The target is a cyclic nucleotide-binding domain-containing protein from the Terrabacteria group.

Target sequence: MGILRDRLTRGAQLRDSLAEVPLFSSCSKRDLQIIARHIHVIELPPETVLIREGERGDAFYVLLEGDATVSQDGHETAVIRAGDHFGELALLDPAPRDATVTAGTDVTVGVLGARAFNAIVRDVPGMNGKLLRALAHRLRQADLERPAPT

Starting binder: MPRRKIRLSSREFQHLVRLAIRRLRRRGIRVSPSLLRLLSRIARAEEEIDVDDYEYILDVFSR

Predicted starting complex, target first:
Amino acid sequence: MGILRDRLTRGAQLRDSLAEVPLFSSCSKRDLQIIARHIHVIELPPETVLIREGERGDAFYVLLEGDATVSQDGHETAVIRAGDHFGELALLDPAPRDATVTAGTDVTVGVLGARAFNAIVRDVPGMNGKLLRALAHRLRQADLERPAPT
Amino acid sequence: MPRRKIRLSSREFQHLVRLAIRRLRRRGIRVSPSLLRLLSRIARAEEEIDVDDYEYILDVFSR
């Protein structure tokens, strides 16, 4: 498998995974190509901690290869598989992380930090409206799960 | 379909952002400095928005 073919395959994987992210669900194929260009792809060994519970973070991740484990209060609560994403809420409002995410295998991850996200908001048409909708949806979901204090 | 999108001015985005901040505060949610910076950038926007998104945003933030 040549280097060029590997780059084309990875780009397609990344765009397919981005299309599954609620924040980007209304983005066109061209918009997803723009977003993908701002994502930094890295490879990490098993046991690497990608997100640590309680730490502040502003990065969003897409898992391209391998598996990762989610734990909360020291207990495994979920497995993240290739094609999945995590940490997207930090793009809207950075806050202490609710869970730890640790590489279970060798992983390839796409990373979208705050600087790249700001560039996406500038470069993707209509992104400000999409962000407001995502915030509105998050608030509505919070109301359904925990009605506002009276 | 021409009616699926509407262009909003920065004044209109400012209105949406003011509604959002009011709604978050009414819910008891602190508007962090990071969120305020994001909302301030949105308040200066001028761009097309999906009509369905616009109506959804207004519905949620006006409650």
């Amino acid at each position: 498998m040549g280097i060029l073919r590997d780059r084309l395959t990875r780009g397609a994987q990344l765009r397919d995974s981005l299309a599954e992210v609620p924040l980007f669900s209304s983005c066109s194929k061209r918009d997803l190509q723009i977003i993908a260009r701002h994502i930094h792809v890295i490879e990490l060994p098993p046991e690497t901690v990608l997100i640590r519970e309680g730490e502040r973070g502003d990065a969003f991740y897409v898992l391209l290869e391998g598996d990762a484990t989610v734990s909360q209060d020291g207990h495994e609560t979920a497995v993240i598989r290739a094609g999945d994403h995590f940490g997207e809420l930090a793009l809207l409002d950075p806050a202490p992380r609710d869970a730890t995410v640790t590489a279970g295998t060798d992983v390839t991850v796409g990373v979208l930090g705050a600087r790249a996200f700001n560039a996406i908001v500038r470069d993707v048409p209509g992104m400000n409206g999409k962000l407001l909708r995502a915030l509105a949806h998050r608030l509505r979901q919070a109301d359904l799960e925990r009605p506002a204090p009276t | 379909m021409p009616r699926r999108k509407i262009r909003l001015s920065s004044r209109e985005f400012q209105h949406l952002v003011r509604l959002a901040i009011r709604r978050l505060r009414r819910r008891g949610i602190r508007v962090s400095p990071s969120l305020l910076r994001l909302l301030s950038r949105i308040a200066r926007a001028e761009e097309e928005i999906d009509v369905d998104d616009y109506e959804y945003i207004l519905d949620v933030f006006s409650r």

All structures here are computed models, and the binding outcomes are predictions drawn from them, not measurements.

## Trial 1

Is a binder with F13R, I49L, D53S and F61Y worth synthesizing for tighter binding? No, it is predicted to bind far worse than the starting design, which remains the incumbent. In the incumbent, F13 packs against target N128 and L132, I49 against G129, and F61 against L135, A136 and L139, while D53 forms a salt bridge with target R133. The variant has no reliable pose, but adding polarity at greasy contacts and removing a charge pair could both be costly.

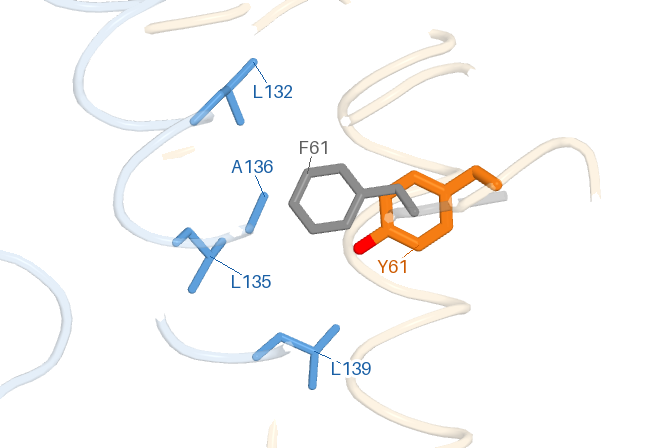
F61Y overlaid on the earlier pose, with the old side chain gray, the new one orange, and target L132, L135, A136 and L139 blue. These views use one predicted model apiece and draw its polar contacts as dashes; the text goes by what most predictions agree on, which may be fewer bonds.

## Trial 2

Is S32R favourable or unfavourable for binding? Strongly unfavourable, the prediction says. The binder's loop residue S32 hydrogen-bonds to target D93. Arginine could in principle pair with that acid, yet the variant cannot be placed with confidence, and the contacts do not explain why.

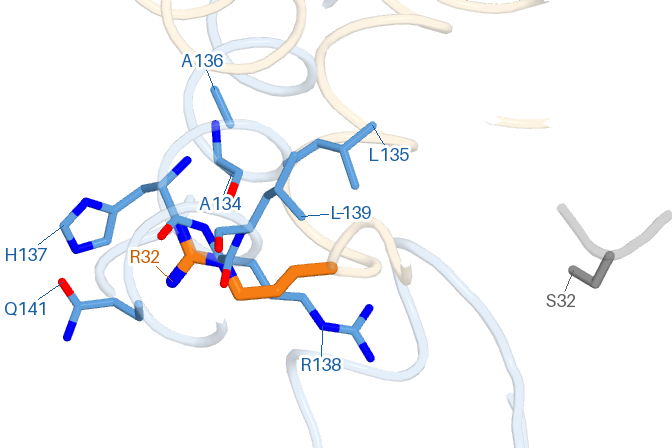
S32R overlaid on the earlier pose, with target A134 through L139 and Q141.

## Trial 3

Does E48S improve binding, or is it a liability? Neither; it is predicted to be neutral, and the incumbent stays. Both side chains at this binder strand position only graze target G126, so there is probably little to gain or lose.

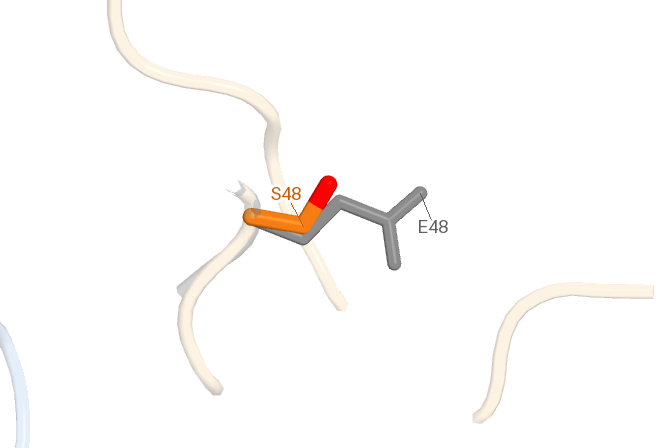
E48S, with no target residue near enough to draw.

## Trial 4

If I introduce R27E, E48Y, I49N and V60D, does binding go down? Yes, predicted binding drops sharply. Binder R27 normally forms a salt bridge with target D143, and V60 rests on target A136 and R140. Binder E48 and I49 lie by target G126 and G129. No dependable pose emerges, though an acid facing D143 and another replacing a nonpolar contact are plausible causes.

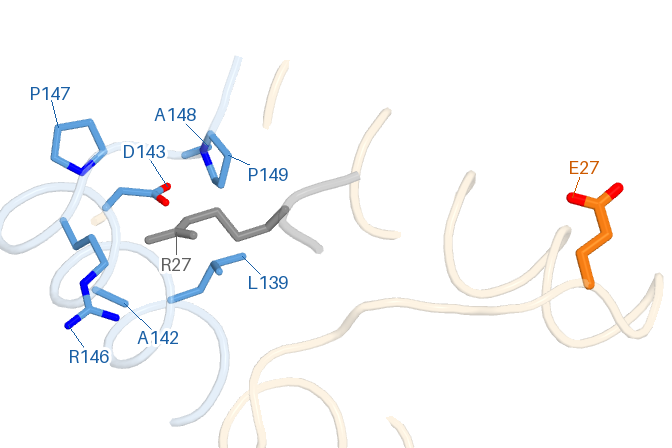
R27E overlaid on the earlier pose, with target residues including L139, D143 and R146.

## Trial 5

Does I57Y bring about stronger binding than the incumbent's? No, modelled binding weakens greatly. Like isoleucine, tyrosine in the binder's third helix packs against target L132 and R133, and it adds hydrogen bonds to the backbone of G129 and R133. However, binder I49 loses target G129, and binder D53 and Y56 stop packing against R133. The ring seems too bulky for its neighbours to stay seated.

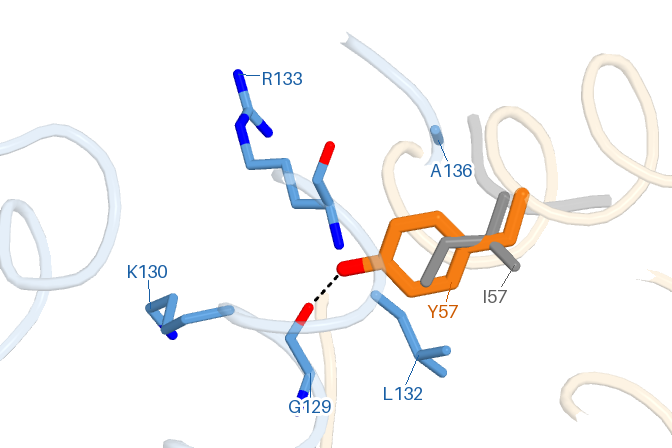
I57Y beside target G129, L132 and R133.

## Trial 6

Is the R27E, L38F, A45L, Y56F variant worth making for tighter binding? No, it is expected to bind worse. Binder E27 finds a salt bridge with target R146 but now faces the like charge of D143. Binder F56 keeps the tyrosine's packing but lacks the hydroxyl that bonded to target H137. Binder F38 reaches target L131 as well as L92, and L45 still meets N128. The polar losses may outweigh the added packing, though no mutation is isolated.

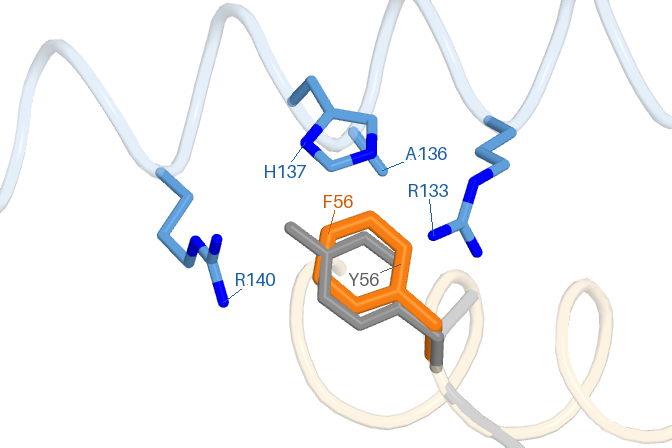
Y56F with target R133, A136, H137 and R140.

## Trial 7

Are L35A, D53T, Y56K and F61L together favourable or unfavourable? They are predicted to be highly unfavourable, with no trustworthy pose. They shorten binder L35 where it meets target D93, remove the acid paired with target R133, and take both aromatic rings off the target helix around A136. Lysine at binder position 56 may also be repelled by target R133 and R140.

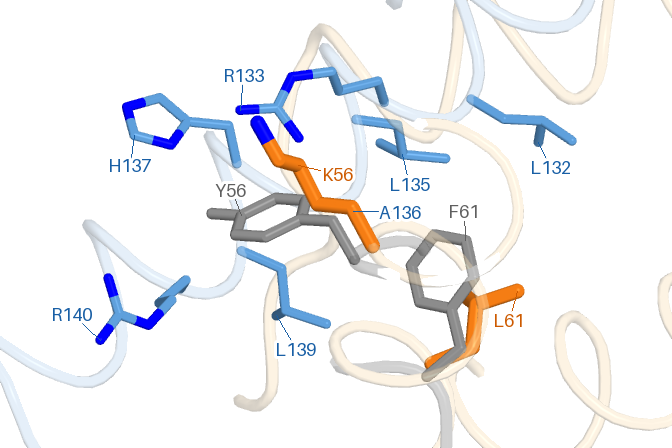
Y56K and F61L overlaid on the earlier pose, with target residues including R133, A136, L139 and R140.

## Trial 8

Do A20L, R23A, S32R and I57M improve binding, or are they a liability? They improve predicted binding, and this variant becomes the incumbent. Binder R32 forms a salt bridge with target D93, which also gains a hydrogen bond from binder S34. Flexible M57 keeps the packing against target L132 and R133. Binder L20 brushes target L132, L135 and L139, which alanine did not steadily reach, while A23 gives up a salt bridge to target D143.

Since S32R fares badly alone, its effect evidently depends on its companions, and no single mutation can take the credit.

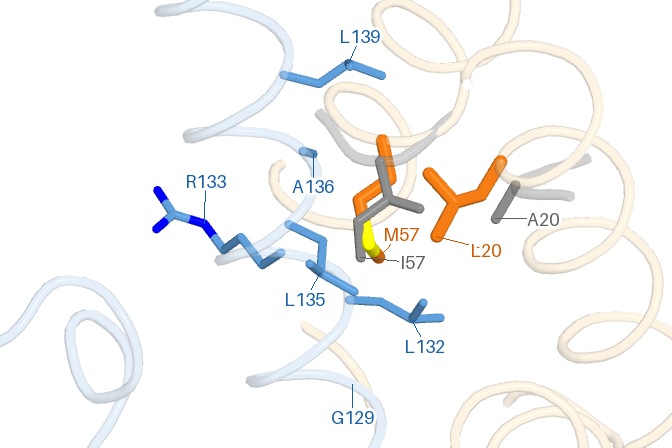
I57M and A20L with target residues including L132, R133, L135 and L139.

## Trial 9

If I add R32Y, D53S, F61Y and R63Y, does binding fall? Yes, it falls steeply in the prediction, and the pose becomes uncertain. Binder R32 and D53 can no longer form salt bridges with target D93 and R133, and F61 gains a hydroxyl near nonpolar target A136. Any relief from removing binder R63, close to the like charge of target R140, apparently cannot compensate.

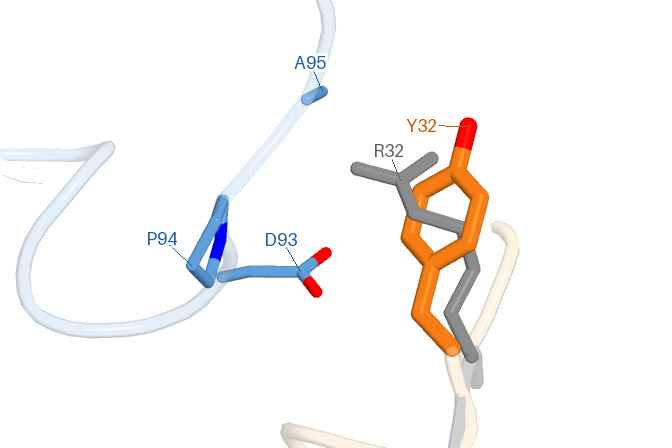
R32Y overlaid on the earlier pose, with target D93, P94 and A95.

## Trial 10

Do F13S, A23L, I42G and Y56Q give stronger binding than the incumbent's? No, computed binding is much weaker. Binder S13 only skims target L132, G42 trades packing against N128 and L132 for a backbone hydrogen bond to N128, and Q56 retains only target R140. Binder L23, like alanine, hardly reaches target L139. The binder shifts and loses its salt bridge to target D93, plausibly because so much nonpolar surface is gone.

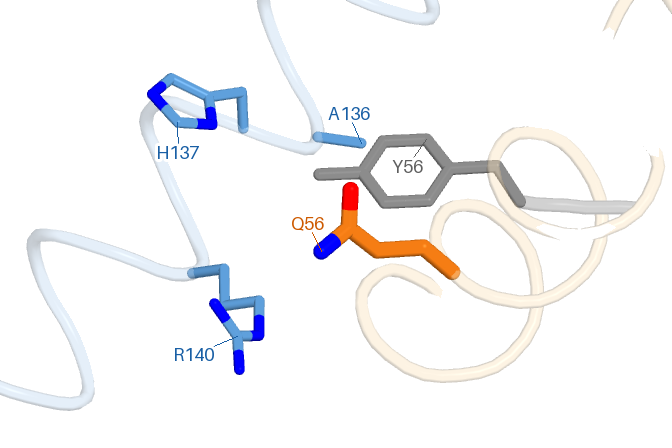
Y56Q with target A136, H137 and R140.

## Trial 11

Is R63D worth synthesizing for tighter binding? Probably not; predicted binding looks unchanged, so it is not kept. The binder's last residue exchanges one like-charge neighbour, target R140, for another, D143. Binder D59 gains a salt bridge with R140, but the changes seem to cancel.

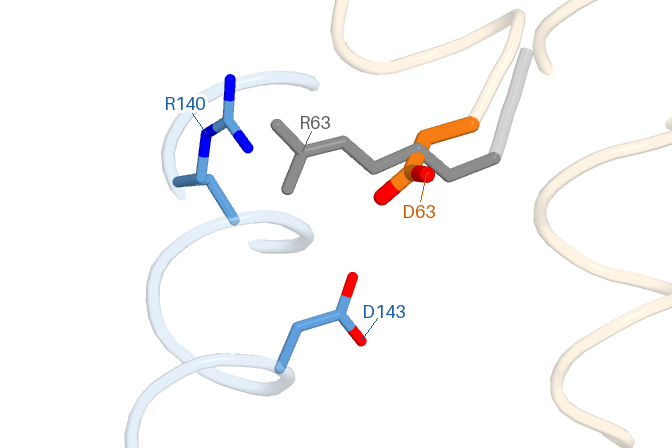
R63D with target R140 and D143.

## Trial 12

Is L38S favourable or unfavourable? It is predicted to be favourable, and it joins the incumbent. Leucine in the binder's second helix only packs against target L92, whereas serine both touches it and hydrogen-bonds to its backbone. Binder S34 gains a bond to the backbone of target P94, and binder V17 and L24 pick up target L132 and L139, although R27 and V60 lose L139. A small polar side chain may let this helix settle against the target's exposed backbone.

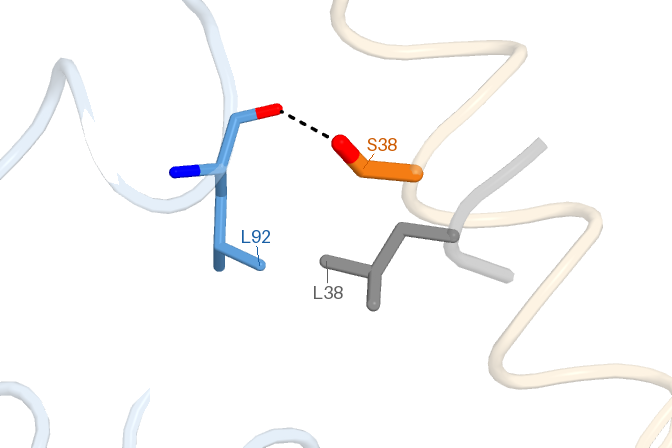
L38S beside target L92.

## Trial 13

Do F13Y, L20I, R41E and F61Q help, or are they a liability? They are a serious predicted liability. Binder Y13 and the backbone of E41 hydrogen-bond to target N128, and I20 packs against L132, L135 and A136. But Q61 loses the phenylalanine's hold on target A136 and L139, the pose moves, and binder R32 and S34 release target D93. The new contacts appear to be poor replacements.

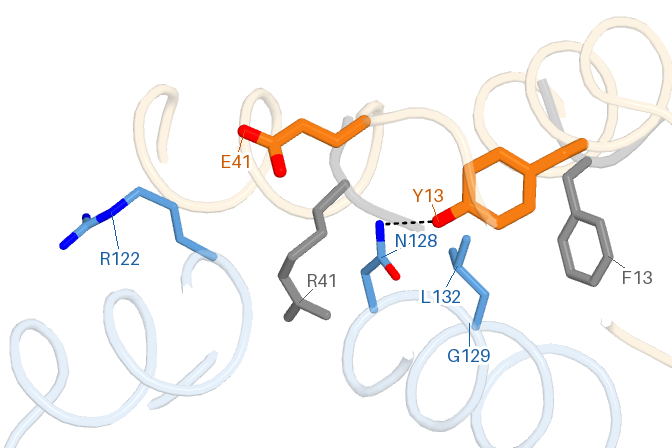
F13Y and R41E, with the old binder overlaid on the new pose, near target R122, N128, G129 and L132.

## Trial 14

If I introduce R32F, D53G, M57P and V60T, does binding go down? Yes, it is predicted to plunge, leaving no credible pose. The binder loses the charges paired with target D93 and R133, and threonine adds polarity where V60 meets target A136 and R140. Glycine and proline probably also destabilize the binder's third helix, where M57 covers target L132.

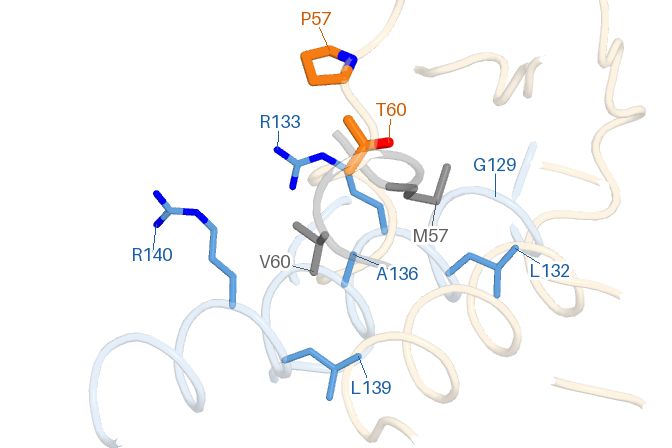
M57P and V60T overlaid on the earlier pose, with target residues including L132, R133, A136 and R140.

## Trial 15

Do L20A, R32S, S38L and S62R strengthen binding over the incumbent's? No, modelled binding weakens severely. Three of these restore starting residues. Binder A20 only grazes target L135, S32 offers target D93 a hydrogen bond in place of a salt bridge, and L38 cannot bond to the backbone of target L92. Binder S34 also loses its bonds to target D93 and P94, while position 62 has no stable contact either way. A looser grip on this target loop is a likely contributor.

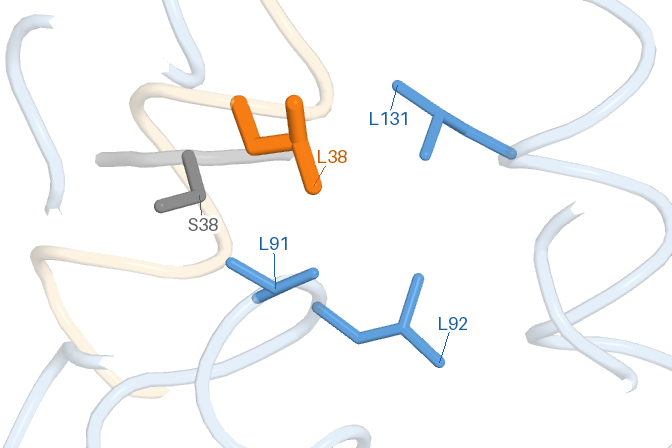
S38L with target L91, L92 and L131.

## Trial 16

Is M57W worth making for tighter binding? No, it is expected to bind far worse. Tryptophan keeps methionine's contacts with target L132 and R133 and adds G129, but binder F13 loses target N128 and G129, and binder V17 loses L132. As with tyrosine here, a large ring seems to displace other useful contacts.

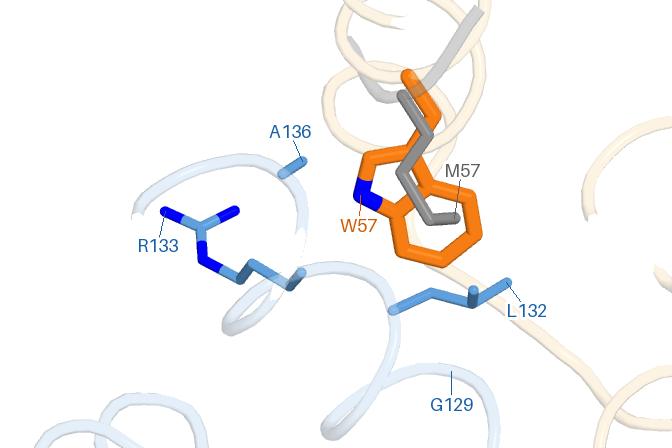
M57W with target G129, L132, R133 and A136.

## Trial 17

Is S9T favourable or unfavourable? Neither; it looks neutral in the prediction and is not kept. This binder loop position makes no lasting contact with the target as either serine or threonine.

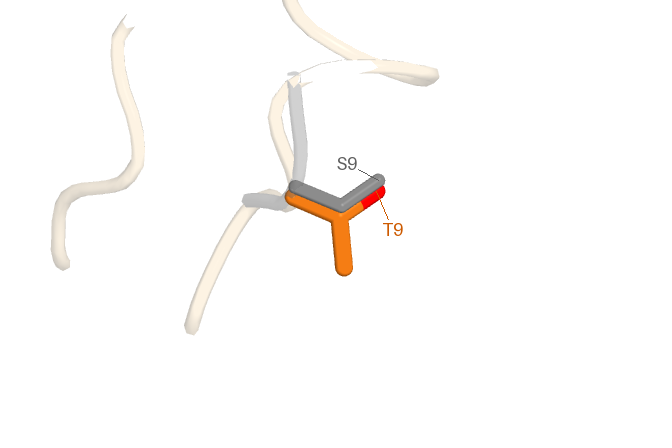
S9T, with no target residue within drawing range.

## What the predictions favor

The best design comes from trial 12. It carries A20L, R23A, S32R, L38S and I57M, and is predicted to bind better than the start.

Final binder: MPRRKIRLSSREFQHLVRLLIRALRRRGIRVRPSLLRSLSRIARAEEEIDVDDYEYMLDVFSR

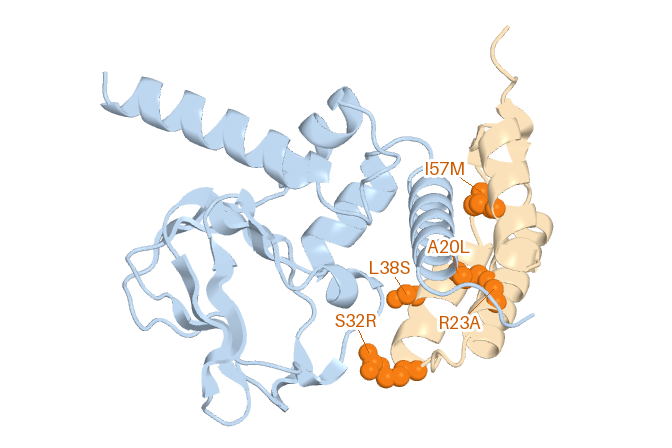
The final complex, target pale blue and binder pale orange, with side chains changed from the start shown as orange spheres.

The predictions favor nonpolar cover along the target helix from N128 to R140. Binder F13, L16, V17, I42 and M57 gather around target L132, while L24, V60 and F61 cover A136 and L139 between them. Position 57 suits methionine or isoleucine, and aromatic rings there fare very poorly.

Polar partners border this patch: binder D53 for target R133, Y56 for H137, R27 for D143, and E47 for N128 and the G129 backbone. At the target's L92 to P94 stretch, the models favor small hydrogen-bonding serines at binder positions 34 and 38. Arginine at 32 pairs with target D93, but is favored only alongside other mutations.

The mutations tried at binder positions 9, 48 and 63 make little difference on their own. Judging mostly from combined mutations, the predictions argue against shrinking the nonpolar anchors or making them polar, removing the acid at 53, placing an acid opposite target D143, and putting glycine or proline in the binder's third helix.